The target, YhjD from Bacillaceae: MTRLSSKQISLFEQAIYLPLILIVLEKDLKHIESSPLKLKEPYTLFLEDVMKKVQIQLRDVKQTMKKENLRLQKLKQDDSFTLYAFLFDGYEEHHNYFNPRIRNKVNELLTYFFLQKDKNQHANDKLEPN

The starting design, a 78-residue minibinder: MAERRLRRIERRLVREVRRRFGPAPAEFLRRAFRPIYRRLRRRLESGEVPEAVALELELNDGYSAAQQIIEYYEELNQ

The predicted pose of the binder on its target:
């Protein structure tokens, strides 16, 4: 049971997952750069664009958390669990996350960012009406 | 007593996880509780907070671990 709203829990979880996504993407960029692929630029440009979208969302999450006086601290990690402190308005809750589930959630969220279209922003530039 | 209440809650949660998903997931949960008891004892010995507050703080850890395990294994069945 928690004193936090579901929206606040979502903010804390995004603050956990989004930085992990960035770590994964940074490693993938290095792997692509060292790979035998003939044409690398389409892949690196795509990954860099996804990273930018993730960075923007993480910034927005951090701004909202600051406004609502929410702070996240990682307390401890072992092979199976990562323990976080969720700090809010003088309260502290300890939330223990199962590492395989963190990995699954990161995969799901990264997949979402990969499949997210830019709402035709680049297409609109190319399809300029006169 | 806070330790007795914590032990009762752990046994209930571990039994439910074992019943639903087997011994390995239950063991993950049992392992998650080990440091919780150590922290609770330190809080109670220090006397810095009331016993009910100390228990509540550490129970969030245990309930969170249980919920995480349950949701993970439920997701494997989909």
């Amino acid at each position: 049971m928690t004193r936090l709203s579901s929206k606040q829990i979502s903010l804390f979880e995004q603050a956990i997952y989004l930085p992990l996504i960035l770590i994964v993407l940074e490693k993938d960029l290095k792997h692509i750069e060292s790979s035998p692929l003939k044409l690398k630029e389409p892949y690196t440009l795509f990954l860099e664009d996804v990273m930018k979208k993730v960075q923007i969302q993480l910034r927005d999450v951090k701004q909202t958390m600051k406004k609502e006086n929410l702070r996240l601290q990682k307390l401890k990690q072992d092979d199976s669990f990562t323990l976080y402190a969720f700090l809010f308005d003088g309260y502290e809750e300890h939330h223990n996350y199962f590492n395989p589930r963190i990995r699954n959630k990161v995969n799901e969220l990264l997949t979402y960012f990969f499949l997210q279209k830019d709402k035709n922003q680049h297409a609109n530039d190319k399809l300029e009406p006169n | 007593m806070a330790e007795r209440r914590l032990r009762r809650i752990e046994r209930r949660l571990v039994r439910e996880v074992r019943r639903r998903f087997g011994p390995a997931p239950a063991e993950f949960l049992r392992r998650a509780f080990r440091p919780i008891y150590r922290r609770l004892r330190r809080r109670l010995e220090s006397g810095e907070v009331p016993e009910a507050v100390a228990l509540e703080l550490e129970l969030n850890d245990g309930y969170s671990a249980a919920q995480q395990i349950i949701e993970y294994y439920e997701e494997l069945n989909q």

The site centres on target strands carrying Phe81, Leu83 and the stretch from Glu92 to Phe98, followed by a helix bearing Pro100 and Arg101. The binder lays its third helix along this surface, with help from its second. All structures and binding effects described here are computed, not measured.

Problem: What is the expected effect of Y73V on the starting design?

Solution: It is expected to diminish binding sharply. The binder's Tyr73, in helix 3, only grazes the target's Phe98, yet with valine the model finds no reliable placement. So slight a contact hardly explains this; the ring may support the binder's own fold.

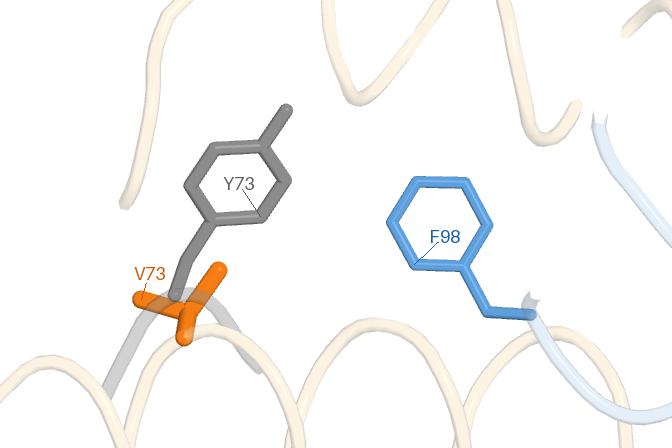
Y73V overlaid on the earlier pose near target Phe98, with the old side chain gray, the new one orange and the target blue. These views use one predicted model apiece and draw its polar contacts as dashes; the description keeps to bonds found in a majority of the models.

Problem: Is binding preserved, improved or reduced by A65V with Q68Y?

Solution: Greatly reduced, the model predicts. In helix 3, Ala65 nestles against the target's Phe81 and Asn96, while Gln68 rests on Tyr97 and hydrogen-bonds to the backbone of Phe98. The variant has no convincing bound arrangement, and either swap could be responsible.

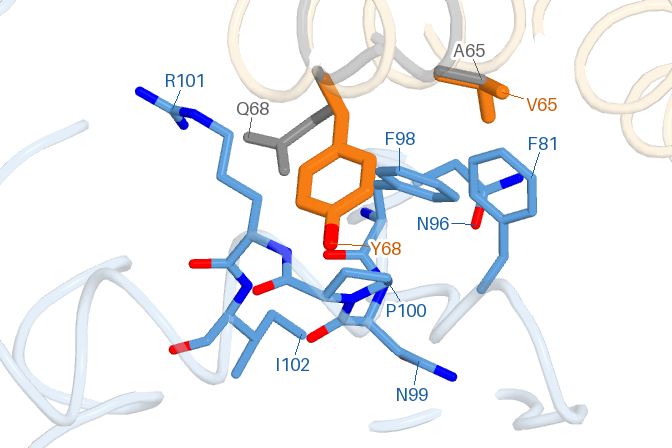
A65V and Q68Y overlaid on the earlier pose, near target Phe81, Asn96, Phe98 and Arg101.

Problem: Do A24E and F28I make a better or a worse binder?

Solution: A far better one, by prediction. Both sit in helix 2. Phe28 touched the target's Ser80 and Phe98, whereas Ile28 meets Phe81 and Phe98, so a compact, branched hydrophobe may suit these rings better. The binder's Asn60 also gains contact with target Glu93. Position 24 makes no lasting contact either way, but the credit cannot be divided. Both swaps enter the running best.

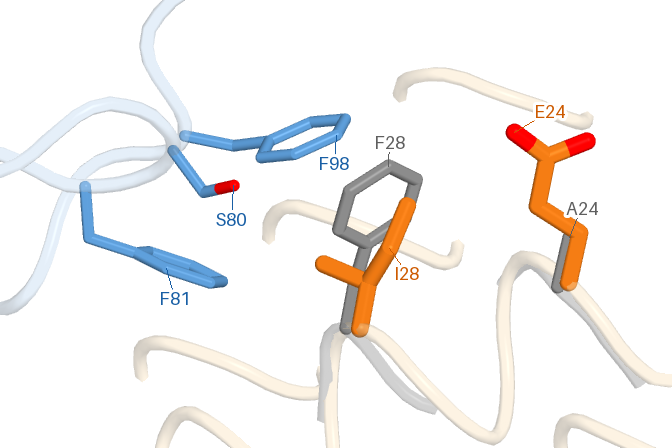
F28I and A24E, with target Ser80, Phe81 and Phe98.

Problem: Does I9V leave the target bound more firmly than the running best does?

Solution: Yes, predicted binding is firmer, and the swap is kept. Neither isoleucine nor valine at this helix 1 position steadily touches the target, so the contacts do not explain the gain.

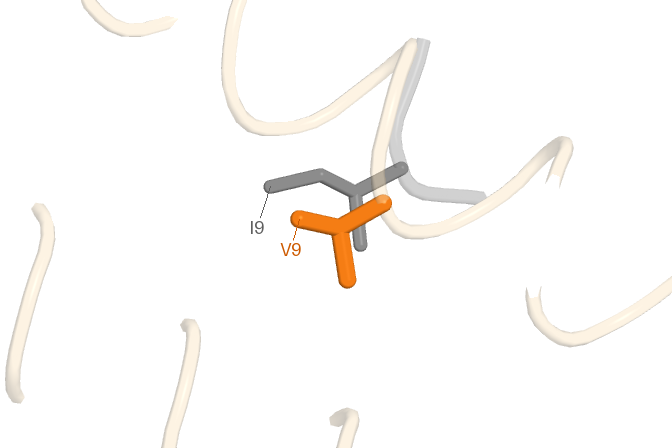
I9V, with no target residue close enough to draw.

Problem: Do R39N and E75K strengthen or weaken the complex?

Solution: They weaken the modelled complex severely, leaving its geometry uncertain. Arg39 in helix 2 merely brushes the target's Leu83, but Glu75 in helix 3 forms a salt bridge with target Arg101. Lysine there would plausibly repel the arginine, though R39N may contribute too.

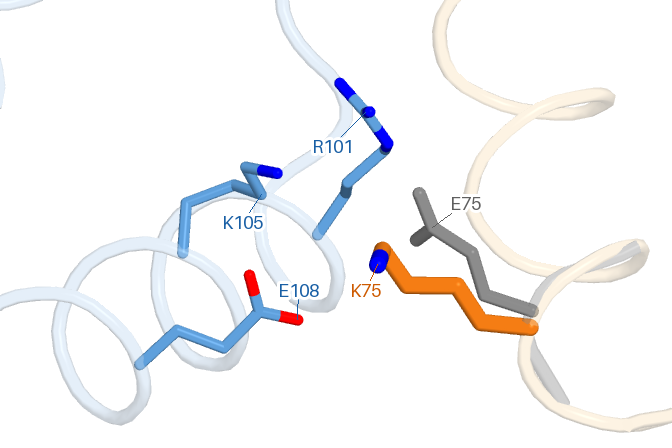
E75K overlaid on the earlier pose, near target Arg101, Lys105 and Glu108.

Problem: Does the A65Q variant hold the target more tightly?

Solution: Seemingly not; its predicted grip loosens drastically. Alanine's methyl group fits against the target's Phe81 and Asn96, and glutamine alone is enough to unsettle the docking. There is probably too little room for a long side chain.

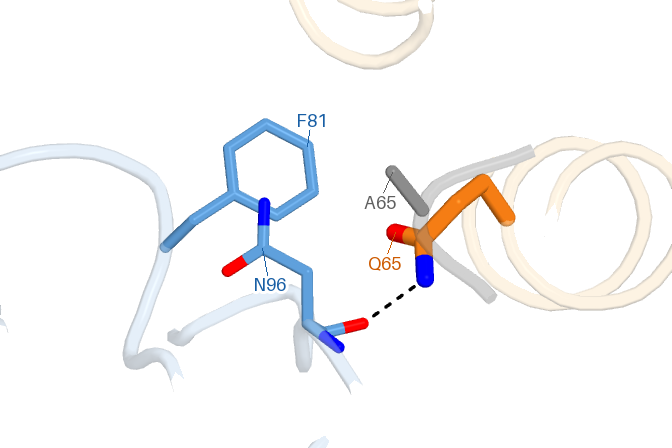
A65Q beside target Phe81 and Asn96.

Problem: How should D61N with A65T affect binding?

Solution: Little change is expected, and the running best stands. In helix 3, Asn61 keeps the backbone hydrogen bond to target His94 but loses Asp61's contacts with Leu83 and Asn96, including the hydrogen bond to the latter. Thr65 now bonds to Asn96 while still touching Phe81, which may compensate. Elsewhere, the binder's Arg39 settles against Leu83, while its Ser64 and Ile69 lose packing with Asn96 and Phe98, respectively.

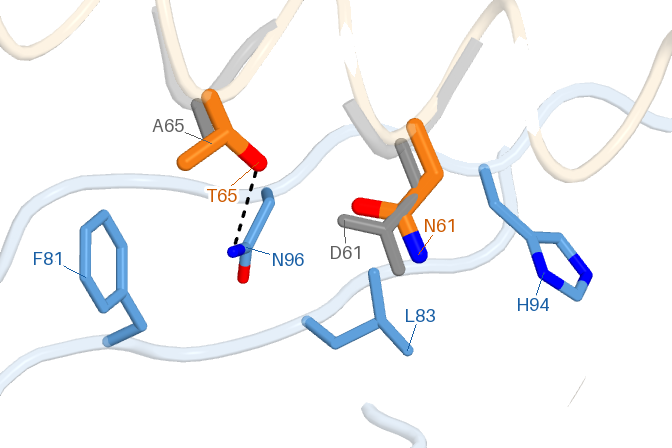
D61N and A65T among target Phe81, Leu83, His94 and Asn96.

Problem: Following I28W and N60H, is binding preserved, improved or reduced?

Solution: Reduced, in the prediction. Trp28 touches the target's Ser80 and Phe98, as phenylalanine did, and gives up Phe81. In helix 3, His60 lies against target Met1 and Glu93 but lacks Asn60's hydrogen bond to the Met1 backbone. The binder's Ala65 also loses its packing with Phe81, and Ser64 with Asn96, suggesting that added bulk disturbs the fit.

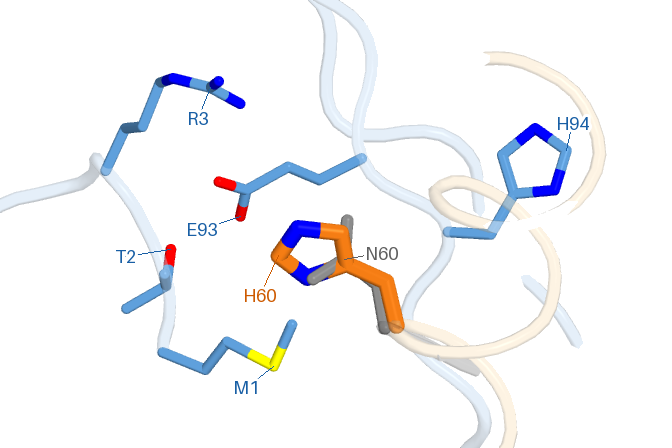
N60H with target Met1, Thr2, Arg3, Glu93 and His94.

Problem: Is the binder better or worse with Y63H and A65E?

Solution: Much worse, as computed, with no dependable binding position. Tyr63 in helix 3 only skims the target's Met1. Glutamate at 65 would force length and charge against target Phe81 and Asn96, making it the likelier cause, though the trial does not isolate it.

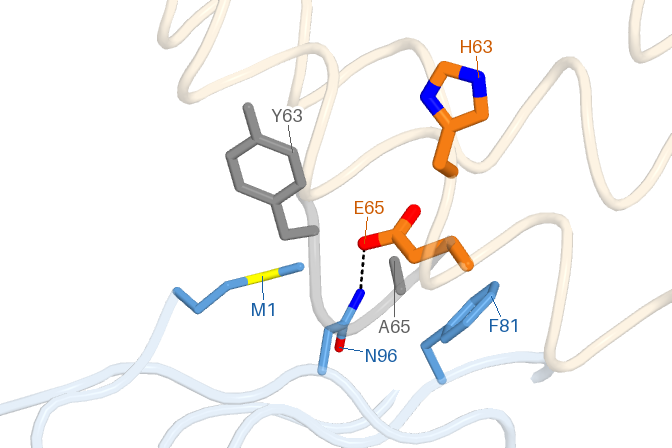
A65E and Y63H, with target Met1, Phe81 and Asn96.

Problem: Do I28R and A65I leave the target more firmly bound?

Solution: No, far less firmly in the model, which cannot settle on a complex. The binder's Ile28 and Ala65 both touch the target's Phe81. A charge at one and extra bulk at the other could each spoil that hydrophobic fit.

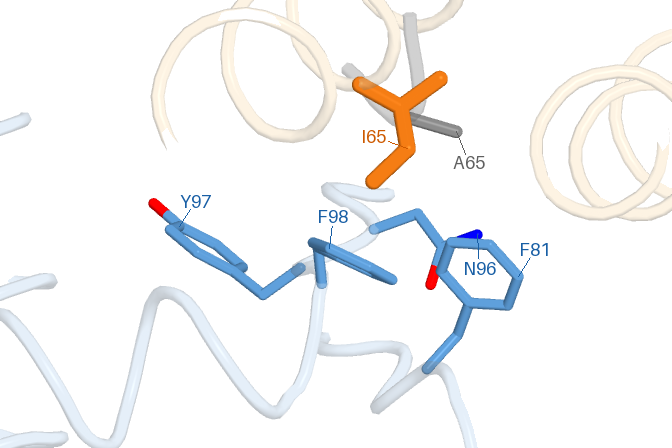
A65I near target Phe81, Asn96, Tyr97 and Phe98.

Problem: Does E71L strengthen or weaken the complex?

Solution: It strengthens the predicted complex and joins the running best. Glu71 in helix 3 both leans on the target's Arg101 and forms a salt bridge with it. Leucine keeps only the packing, and the binder's Ser64 loses some contact with target Asn96. Perhaps leucine suits the arginine's hydrocarbon stem, while the binder's Glu75 still pairs with its charge.

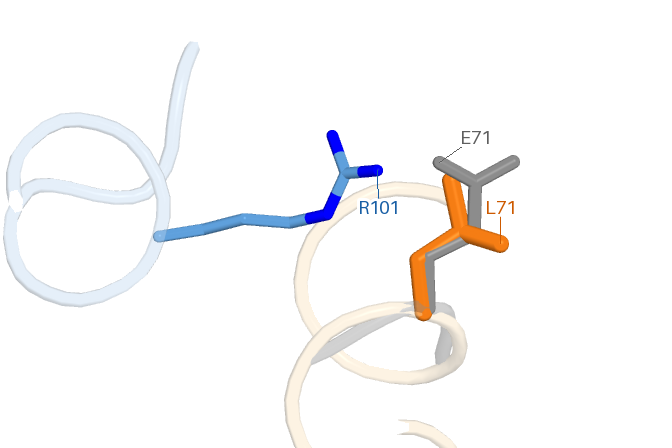
E71L beside target Arg101.

Problem: Does the Y72V variant hold on more tightly?

Solution: Apparently not; the computed hold is far looser. Tyr72 in helix 3 spans the target's Phe98, Pro100 and Arg101. Valine is probably too short to cover that surface, and no trustworthy docking emerges.

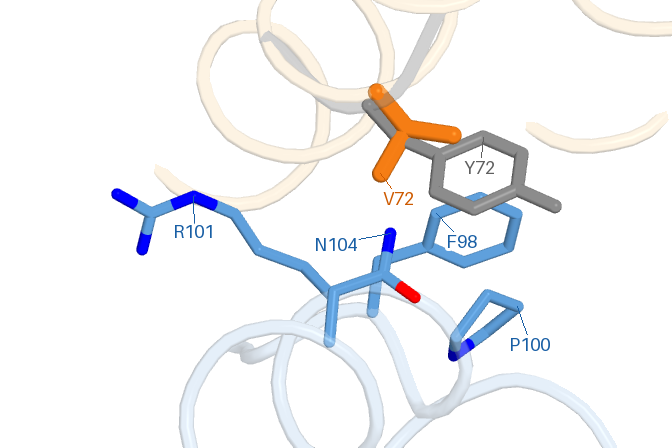
Y72V with target Phe98, Pro100, Arg101 and Asn104.

Problem: What effect is expected from S64D with Q68E?

Solution: A large predicted loss of binding, with no clear bound structure. In helix 3, Ser64 touches target His95 and hydrogen-bonds to the backbone of Asn96, as Gln68 does to that of Phe98. Serine and glutamine can donate hydrogen bonds and charged carboxylates cannot, which may matter along this strand.

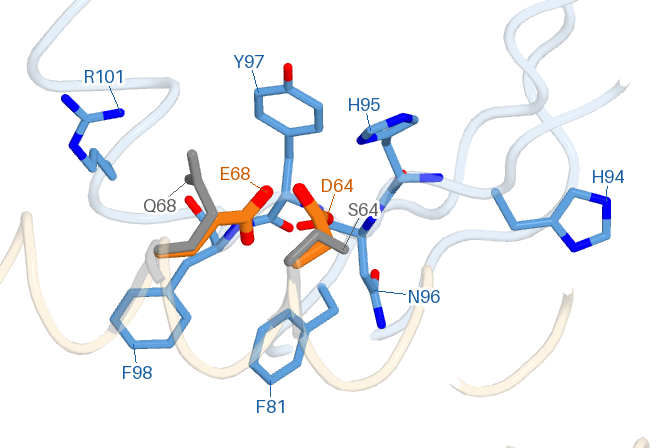
S64D and Q68E overlaid on the earlier pose, along target His94 to Phe98.

Problem: Is binding preserved, improved or reduced by Q68E alone?

Solution: Reduced, according to the model. Glu68 stays against the target's Tyr97 and Phe98 and gains a salt bridge with Arg101, but loses the hydrogen bond to the Phe98 backbone. New contacts from the binder's Asn60 to His94 and Tyr73 to Phe98 do not make up the difference. The milder loss suggests that S64D added harm in the previous trial.

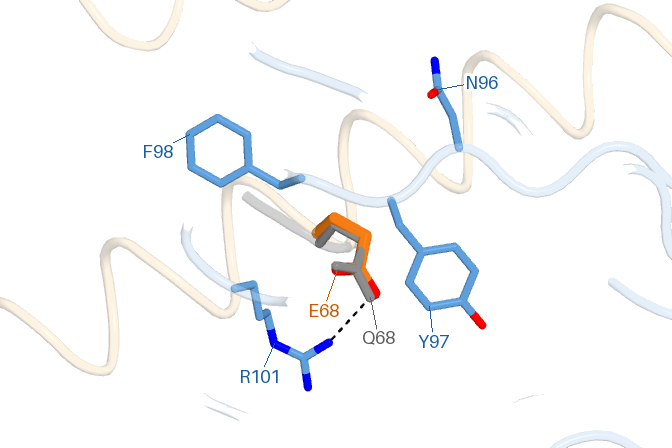
Q68E with target Asn96, Tyr97, Phe98 and Arg101.

Problem: Do A65Q and I69Y yield a better or a worse binder?

Solution: A far worse one is predicted, and its placement is unresolved. Ile69 in helix 3 lies against the target's Phe81 and Phe98, where tyrosine might crowd. But A65Q was already very damaging alone, so this says little about I69Y.

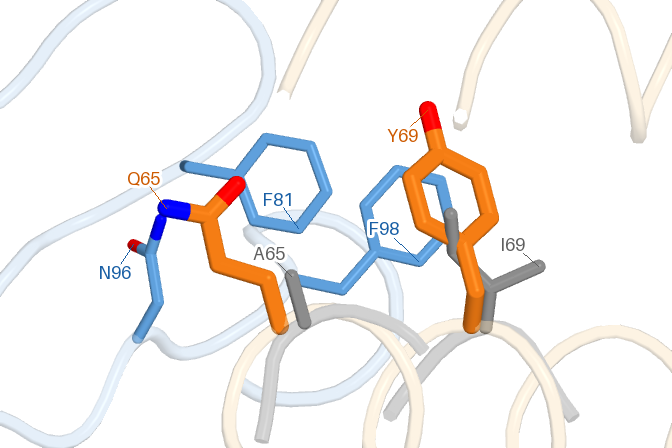
I69Y and A65Q overlaid on the earlier pose, near target Phe81, Asn96 and Phe98.

Problem: Is the target bound more firmly with Y63F and A65L?

Solution: No, modelled binding is much less firm. Position 63 has no steady contact before or after. Leu65 still meets the target's Phe81 and Asn96, but the binder's Glu56 loses its salt bridge to Arg3, and its Leu57 leaves Glu92 and His94. Farther along, Gln68 gains a bond to the target's Asn96 backbone and Tyr72 reaches Asn104. The larger leucine may be tilting the helix.

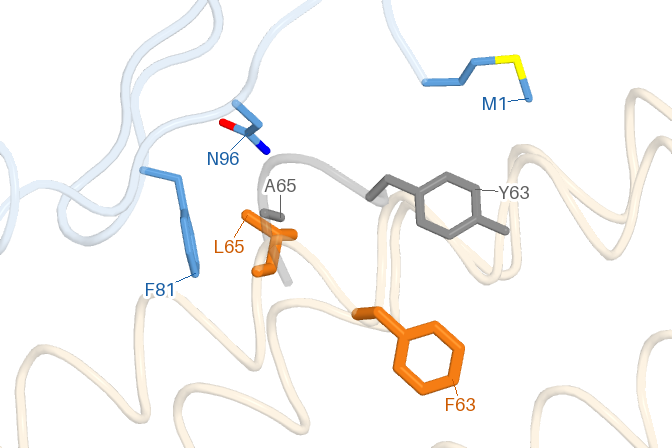
A65L and Y63F, with target Met1, Phe81 and Asn96.

The best design overall carries I9V, A24E, F28I and E71L. It has a confidently modelled interface and is predicted to bind far better than the start.

Its sequence: MAERRLRRVERRLVREVRRRFGPEPAEILRRAFRPIYRRLRRRLESGEVPEAVALELELNDGYSAAQQIILYYEELNQ

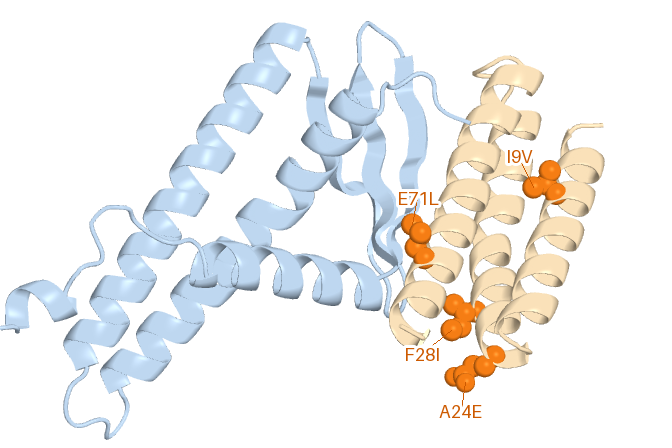
The final complex, with the target pale blue, the binder pale orange and the side chains changed by I9V, A24E, F28I and E71L as orange spheres.

So what does YhjD want from a binder? The predictions favor a close hydrophobic fit around its Phe81 and Phe98, supplied by the binder's Ile28, Ala32, Ala65 and Ile69 and the broad ring of Tyr72. Position 65 should stay small: threonine is tolerated alongside D61N, but every variant with a larger residue there fares far worse, as does valine paired with Q68Y.

Along the target's strand, they favor the hydrogen bonds of the binder's Asp61, Ser64 and Gln68, with the last two uncharged. Around target Arg101, they favor leucine at binder position 71 and glutamate at 75. They argue against shrinking Tyr72 or Tyr73 to valine and, less certainly because those swaps came in pairs, against a large ring or a positive charge at 28 and a lysine at 75.